The target is an ankyrin repeat domain-containing protein from Gammaproteobacteria.

Target sequence: MFFSDFNSTWLLLNKGADINAVNNNNMNALYTADTSKARMLIKSGININNKSKLGHTALYYAHLLNDRNMMSVLMDAGIEISHKEQKRYKRYAA

Starting nanobody, numbered sequentially along the chain: QVQLQESGGGLVQAGGSLRLSCAASGSLFSIYPYGWYRQAPGKQREFVAISVLGRIRYAGSVKGRFTISRDNAKNTVYLQMNSLEPEDTAVYYCNVDIDYDEYWGQGTQVTVSA

This is the structural model for those sequences.
């Protein structure tokens, strides 16, 4: 059984789930969200700049998966872009 | 620091199968993103597959035929290649991305004859 729709995420938050809860790799729900869920989580105040055990935000993983829609969602929300990420984005955007 | 060793390449007839292995050294294997790329003679290196945080992405040309998997206990990444075609002939490279620094193996040759 899986919960992938907007209403399922909203129901979990309404049952007192901690929006900023993290797994064993220090990753919150933003790291596995699709774009619809990500927008909802961001609007609900999730820590967009959460860092994994490796020190990376969700943007790093979206880039590795070539998920341009998610990258746009995160960047529009003001996610921190590291110096190394800035270098990659300049190369990629050119 | 991280060393990658590919194996399992060789010569195979079209329609055949090969399993590539990539042994990785270092710590924190389970969180590192690992991928497979290939380079045919005279062509640019191209993406084949990536495994990161339980998610997998394939290049369209190999989807349904190739399967990436990981054995975290052995620090090894695999590429199962089925229904091989002559167009799959290339040197296959394992790579890992650690903080936007990419590390590559030496490559293993896969040759698919008609």

All structures and outcomes here are computed predictions, and none has been measured in an experiment.

## Round 1

Q: Following L53G and Y100G, how does the binder compare with its parent, the starting design?

A: It is predicted to bind worse. Binder Leu53 rests against target Met27 and Tyr61, while binder Tyr100 lies among target Tyr60, Lys84, Glu85 and Arg88. The variant has no reliable pose. Glycine probably leaves these surfaces uncovered, though either swap could be responsible. The parent, always the best design so far, stays.

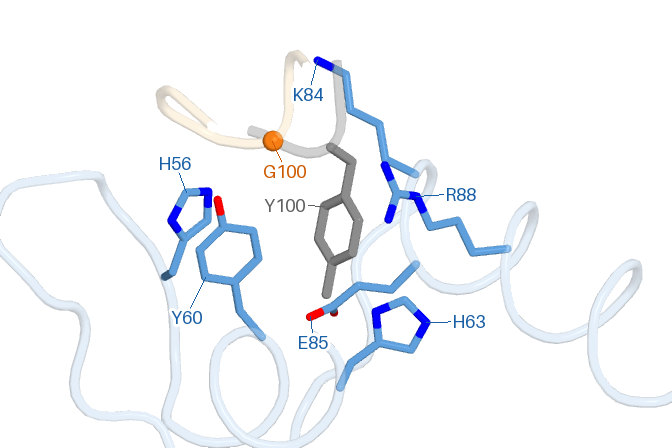
Y100G overlaid on the parent's pose, with the old side chain gray, the new residue orange and target residues, including Tyr60, Glu85 and Arg88, blue. Throughout, dashed lines are the polar contacts of just the one model drawn; a bond that most other predictions lack is treated as absent in the text.

## Round 2

Q: How would binding shift if the binder took on L28S and D101Q?

A: It is not expected to shift, so the parent stays. Binder residue 28 loses a faint touch on target Leu54. Binder Gln101 grazes target Arg88 in place of the aspartate's salt bridge to target Lys84, and binder Asp99 loses its backbone hydrogen bond to that lysine. These contacts appear dispensable here.

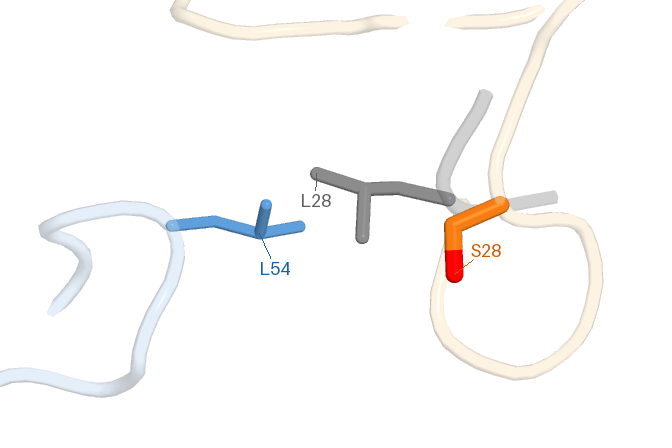
L28S beside target Leu54.

## Round 3

Q: Up, down or flat: how do P33I and I50M affect binding?

A: Down, in the prediction, and both are dropped. Binder Pro33 and Ile50 sit against target Leu64, but their replacements cannot be placed with confidence. Both remain hydrophobic, so shape may be the difficulty.

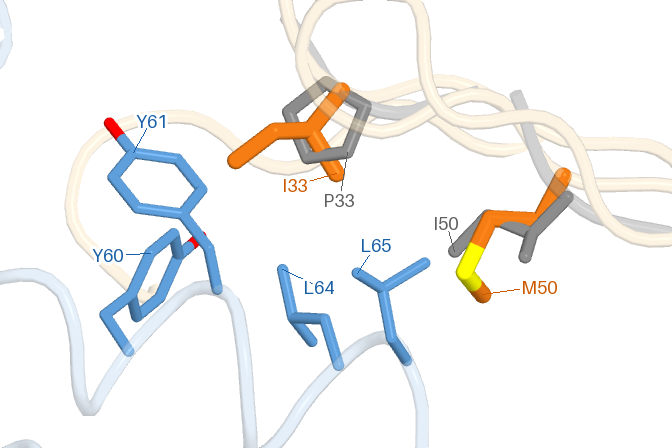
P33I and I50M near target Tyr60, Tyr61, Leu64 and Leu65.

## Round 4

Q: Do P33G and I56T make the binder bind better?

A: Yes, predicted binding goes up, and this becomes the parent. Binder Gly33 only brushes target Leu64, which binder Val52 now meets. The backbone of binder Asp99 gains a hydrogen bond to target Tyr60, while binder Asp97 loses its salt bridge to target Arg88. Binder residue 56 makes no lasting contact in either form. Removing the rigid proline may let the loops settle, but neither swap is tested alone.

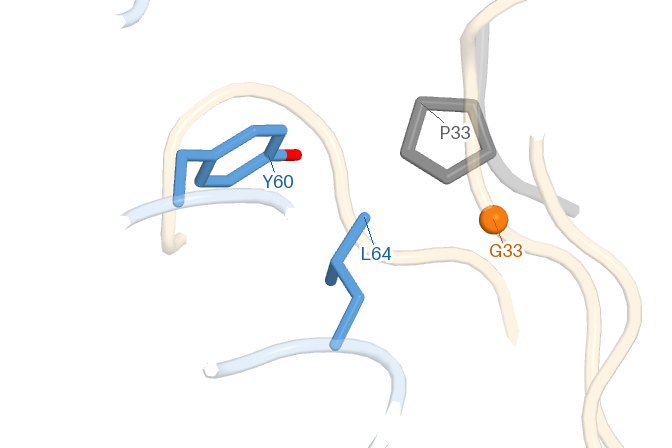
P33G beside target Tyr60 and Leu64.

## Round 5

Q: What effect do I31P and I50F have on affinity?

A: Predicted affinity decreases sharply, so the parent stays. Binder Ile31 covers target Asn25, Met27 and Leu54, and binder Ile50 meets target Leu64. No dependable pose emerges afterward. Proline could distort CDR1, the first binding loop, or phenylalanine could crowd target Leu64.

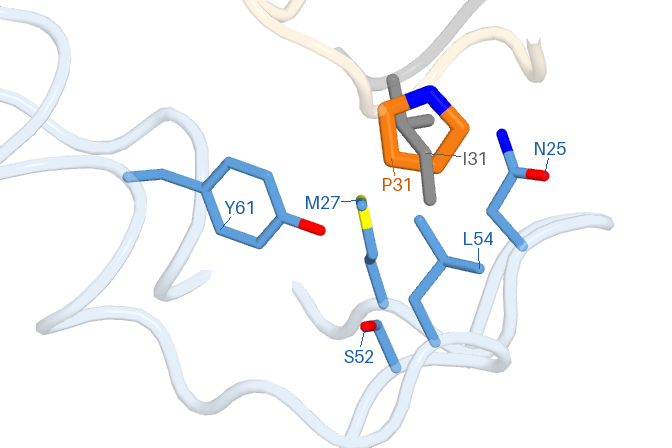
I31P near target Asn25, Met27, Leu54 and Tyr61.

## Round 6

Q: Following Y32R and Y100G, how does the binder compare with the parent?

A: It is predicted to bind far worse and is set aside, its pose uncertain. In the parent, binder Tyr32 leans on target Leu54. Binder Tyr100 nestles against target Tyr60, His63 and Lys84 and hydrogen-bonds to target Glu85 and Arg88. Losing that ring is a plausible cause, though the swaps are not separated.

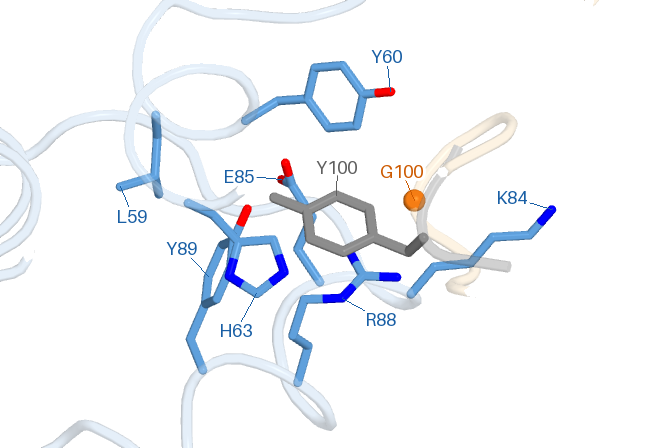
Y100G among target Tyr60, His63, Lys84, Glu85 and Arg88.

## Round 7

Q: How would binding shift with L53F and Y100G?

A: It is expected to weaken greatly, and neither swap is kept. Binder Leu53's contacts with target Met27 and Tyr61, and binder Tyr100's broad footing, give way to an unresolved pose. Every variant with Y100G so far has lost ground, which suggests that the ring matters.

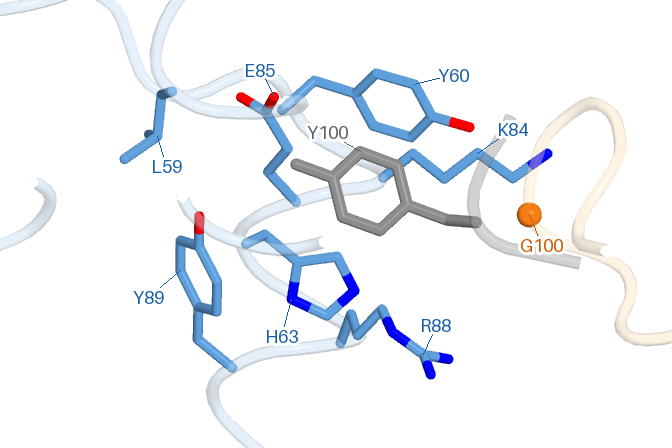
Y100G overlaid on the parent's pose, near target Tyr60, His63, Glu85 and Arg88.

## Round 8

Q: Up, down or flat: what do D97I and D99I do to binding?

A: Far down, as modelled, so the parent stays. Binder Asp97 hydrogen-bonds to target Tyr60, while binder Asp99 hydrogen-bonds to target His56 and forms a salt bridge with target Lys84. Isoleucine side chains can do none of this, which may explain why no convincing pose forms.

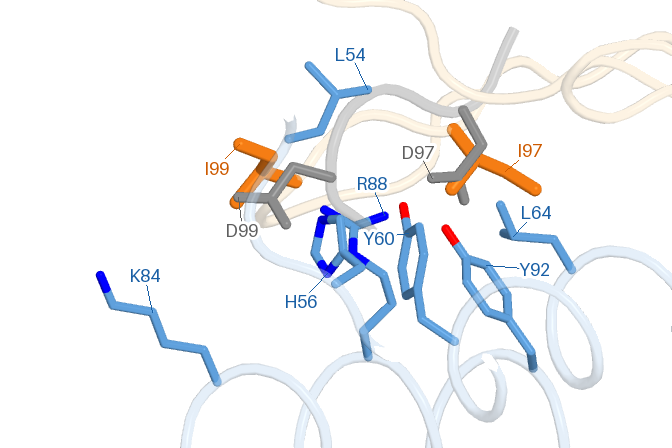
D97I and D99I near target His56, Tyr60, Leu64 and Lys84.

## Round 9

Q: Do L53P and I98V improve binding?

A: Yes, computed binding goes up, and both enter the parent. Binder Pro53 keeps leucine's contacts with target Met27 and Tyr61, and binder residue 98 still only grazes target Tyr60. The gains lie in CDR1: binder Ser30 hydrogen-bonds to target Asn25, while binder Ile31 reaches target Lys53 and bonds through its backbone to target Tyr61. The pair may act indirectly, by adjusting loop shape.

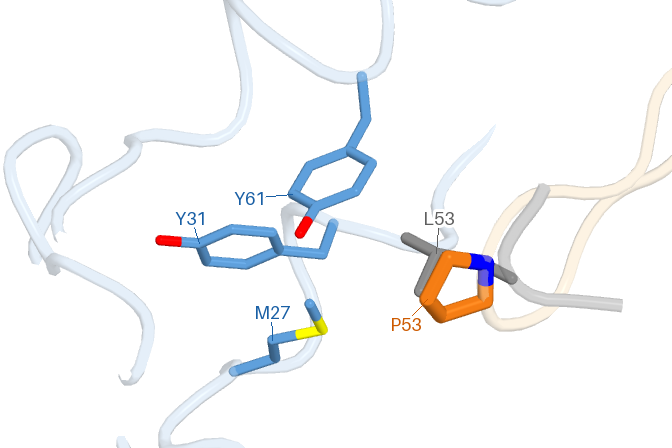
L53P beside target Met27, Tyr31 and Tyr61.

## Round 10

Q: What is the effect of P53K and Y100W on affinity?

A: Predicted affinity falls steeply, and both are discarded. Binder Pro53 meets target Met27 and Tyr61, and binder Tyr100 fits among target Tyr60, His63 and Arg88, but the variant has no trustworthy placement. Lysine may bring unwelcome charge to a largely nonpolar patch, or tryptophan may be too bulky.

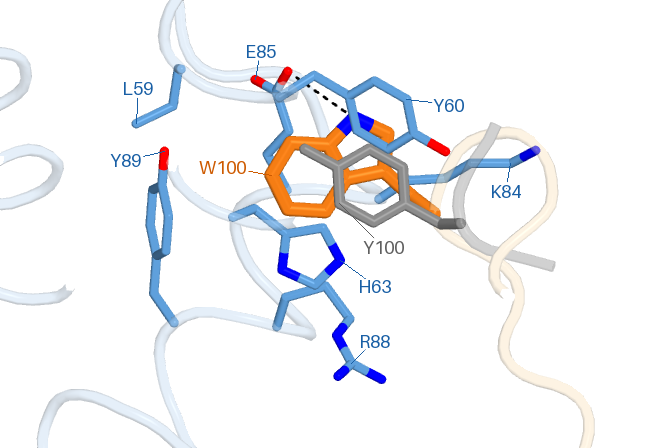
Y100W among target Tyr60, His63, Arg88 and Tyr89.

## Round 11

Q: With I31T and R57K, how does the binder compare with the parent?

A: It is modelled to bind worse, so the parent stays. Binder Lys57, like the arginine, lies against target Leu65 and hydrogen-bonds to its backbone. Binder Thr31, however, loses contact with target Met27 and the backbone bond to target Tyr61. That points toward position 31 without proving it.

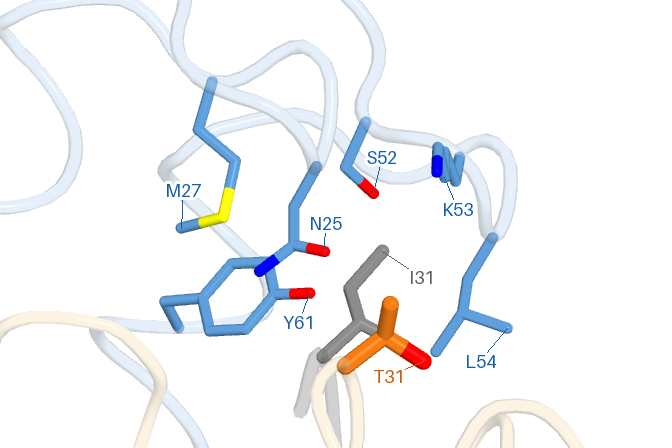
I31T near target Asn25, Met27, Leu54 and Tyr61.

## Round 12

Q: How would binding shift if the binder took on I31N and V98I?

A: It is expected to weaken, and neither is kept. Binder Asn31 adds a hydrogen bond to target Asn25 but leaves target Met27 and Lys53, while binder residue 98 still skims target Tyr60. Binder Asp97 gains a bond to target His63, yet binder Val52 loses target Tyr61 and binder Asp99 its salt bridge to target Lys84. The new bonds apparently do not repay the losses.

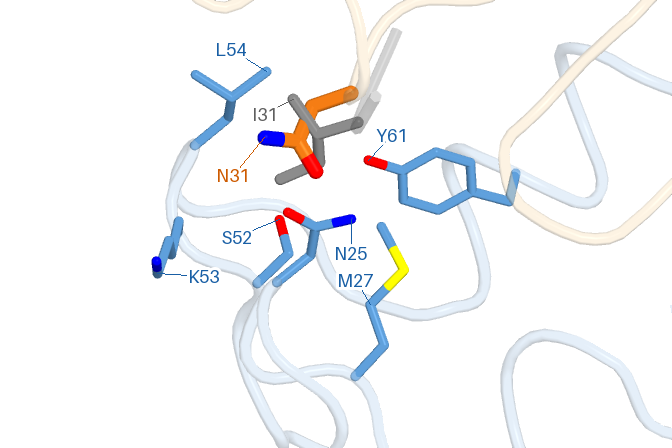
I31N near target Asn25, Met27, Lys53 and Leu54.

## Round 13

Q: Up, down or flat: how do R55L and D97M affect binding?

A: Far down, by prediction, leaving the parent unchanged. Binder Arg55 lies along target Thr32 and Leu65 and pairs with target Asp67, while binder Asp97 hydrogen-bonds to target Tyr60. The variant finds no clear pose, perhaps because its hydrophobic side chains cannot replace these polar links.

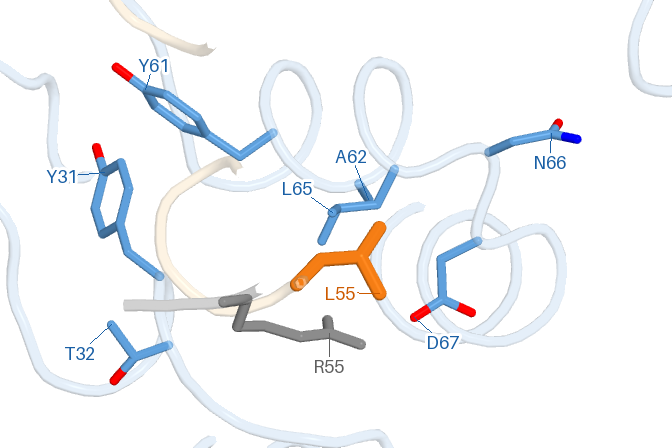
R55L overlaid on the parent's pose, near target Thr32, Leu65 and Asp67.

## Round 14

Q: Do R55K and Y100I make the binder bind better?

A: No, it is predicted to bind worse, and the parent stays. Binder Lys55 trades the salt bridge with target Asp67 for a hydrogen bond to the backbone of target Ala33. Binder Ile100 touches only target Lys84 and Arg88, without tyrosine's hydrogen bonds. Binder Asp99 also loses its backbone bond to target Lys84. Together these losses seem to outweigh a restored salt bridge from binder Asp97 to target Arg88.

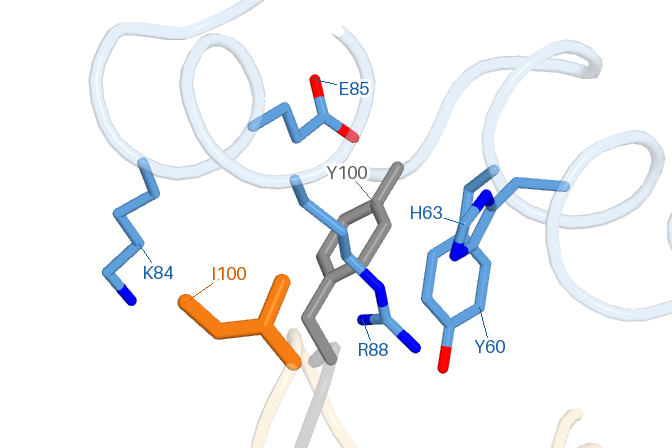
Y100I among target Tyr60, His63, Lys84, Glu85 and Arg88.

## Round 15

Q: What effect do I31A and Y100F have on affinity?

A: Predicted affinity increases, making this the parent. Binder Phe100 gives up the hydrogen bond to target Glu85 but keeps the ring's packing and adds target Tyr89. Binder Ala31 releases target Met27 and Lys53 while holding target Asn25, Leu54 and Tyr61. Binder Leu28 now meets target Lys53, and binder Ser30 adds a backbone bond to target Asn25, though binder Asp99 loses its own to target Tyr60. The hydroxyl seems unnecessary, but either swap could supply the gain.

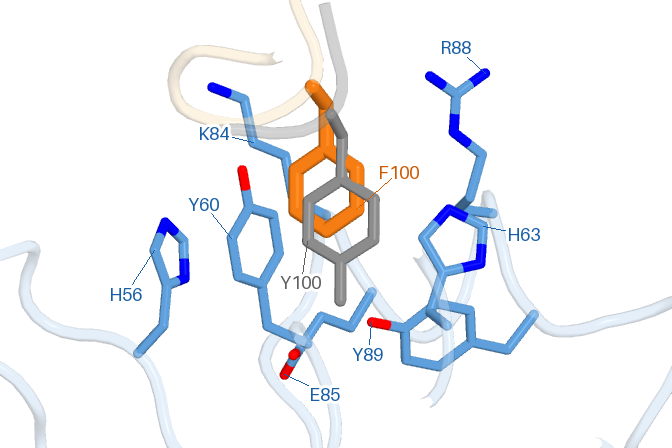
Y100F among target Tyr60, His63, Glu85, Arg88 and Tyr89.

## Round 16

Q: Following Y32D and P53G, how does the binder compare with the parent?

A: It is predicted to bind far worse and is dropped. Binder Tyr32 covers target Leu54, and binder Pro53 covers target Met27 and Tyr61, but the variant's pose is uncertain. Aspartate may sit poorly against leucine, and glycine may sacrifice both packing and rigidity.

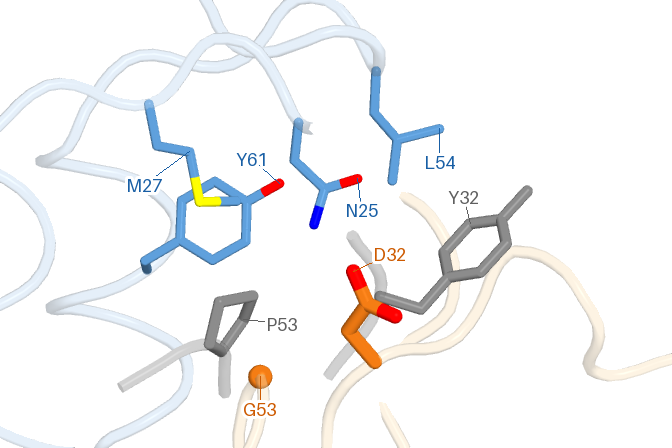
Y32D and P53G near target Asn25, Met27, Leu54 and Tyr61.

## Round 17

Q: How would binding shift with P53W and D97M?

A: It is expected to weaken severely, so the parent stays. No reliable pose shows what replaces the old contacts. Binder Trp53 may overfill proline's place against target Met27 and Tyr61, and binder Met97 cannot reproduce aspartate's side-chain bond to target Tyr60.

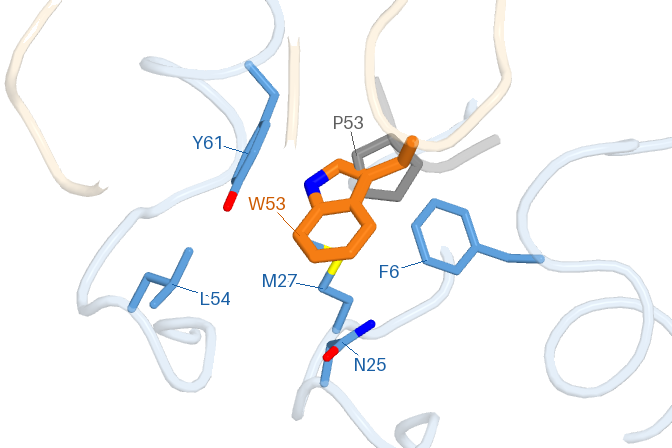
P53W near target Phe6, Met27 and Tyr61.

## Round 18

Q: Up, down or flat: what do S30N and A31G do to binding?

A: Down, as computed, and neither is kept. Binder Asn30 still hydrogen-bonds to target Asn25, but no longer through its backbone. Binder Gly31 keeps its bond to target Tyr61 but loses alanine's packing against target Asn25 and Leu54, and binder Leu28 leaves target Lys53 and Leu54. Even a methyl group may help seat this loop.

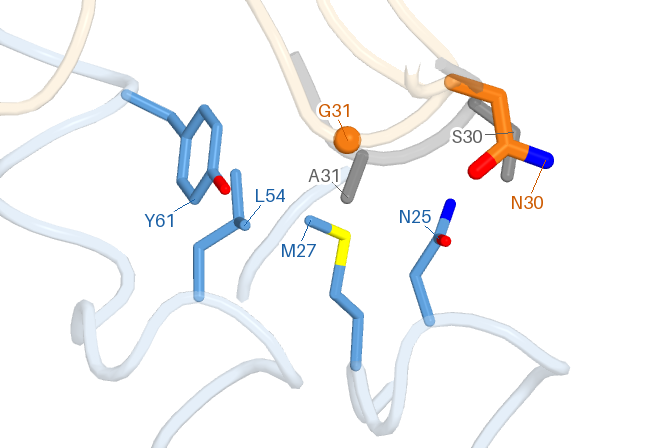
S30N and A31G near target Asn25, Met27, Leu54 and Tyr61.

## Round 19

Q: Do L28V and Y32R improve binding?

A: No, predicted binding stays about the same, and the parent is retained. Binder Val28 preserves the contacts with target Lys53 and Leu54, and binder Arg32 takes tyrosine's place against that leucine, probably using its aliphatic stem. This tolerance suggests that Y100G drove the loss in round 6, although the parent differed.

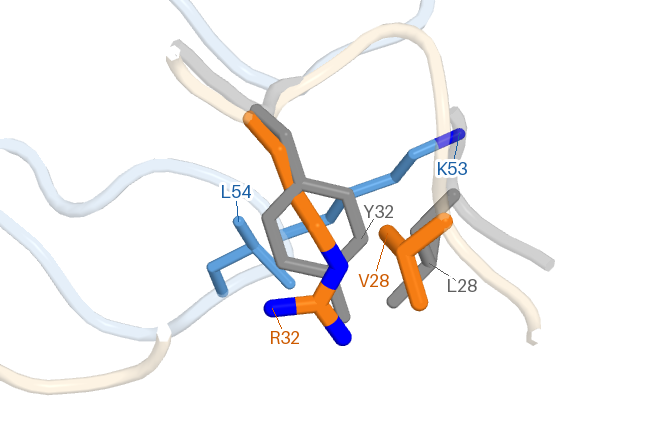
L28V and Y32R beside target Lys53 and Leu54.

## What the predictions favor

The best design comes from round 15 and carries I31A, P33G, L53P, I56T, I98V and Y100F. It is predicted to bind far better than the start, with a confidently modelled interface.

Final sequence: QVQLQESGGGLVQAGGSLRLSCAASGSLFSAYGYGWYRQAPGKQREFVAISVPGRTRYAGSVKGRFTISRDNAKNTVYLQMNSLEPEDTAVYYCNVDVDFDEYWGQGTQVTVSA

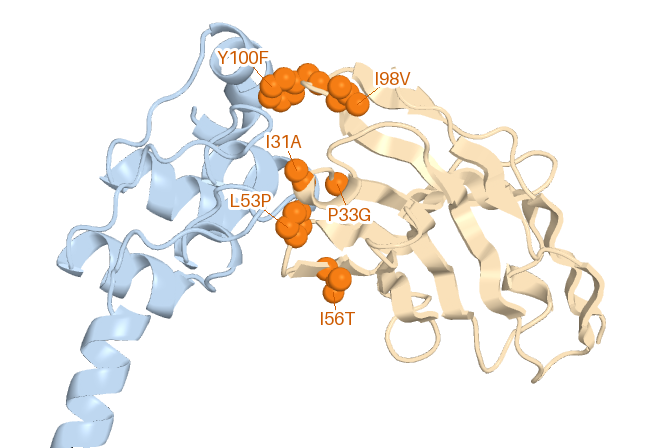
The final complex, with the target pale blue, the binder pale orange and side chains that differ from the start as orange spheres.

In the binder's CDR3, the predictions favor phenylalanine at 100, set among target Tyr60, His63, Lys84, Glu85, Arg88 and Tyr89, with tyrosine also serving. They favor binder Asp97 and Asp99 as polar partners for target Tyr60 and Lys84, respectively.

In CDR2, they favor compact nonpolar side chains, binder Ile50, Val52 and Pro53, over target Met27, Tyr61, Leu64 and Leu65. Alongside, binder Arg55 pairs with target Asp67 and binder Arg57 bonds to the backbone of target Leu65. In CDR1, they favor small residues: binder Ser30 and Ala31 against target Asn25, with glycine at 33. Binder positions 28, 32 and 101 tolerate some change.

Because all swaps came in pairs, the warnings for single positions are inferences. The predictions argue against giving the binder glycine, isoleucine or tryptophan at 100, hydrophobic replacements at 55, 97 or 99, bulkier residues at 50, glycine, lysine or aromatics at 53, and glycine, proline or polar side chains at 31.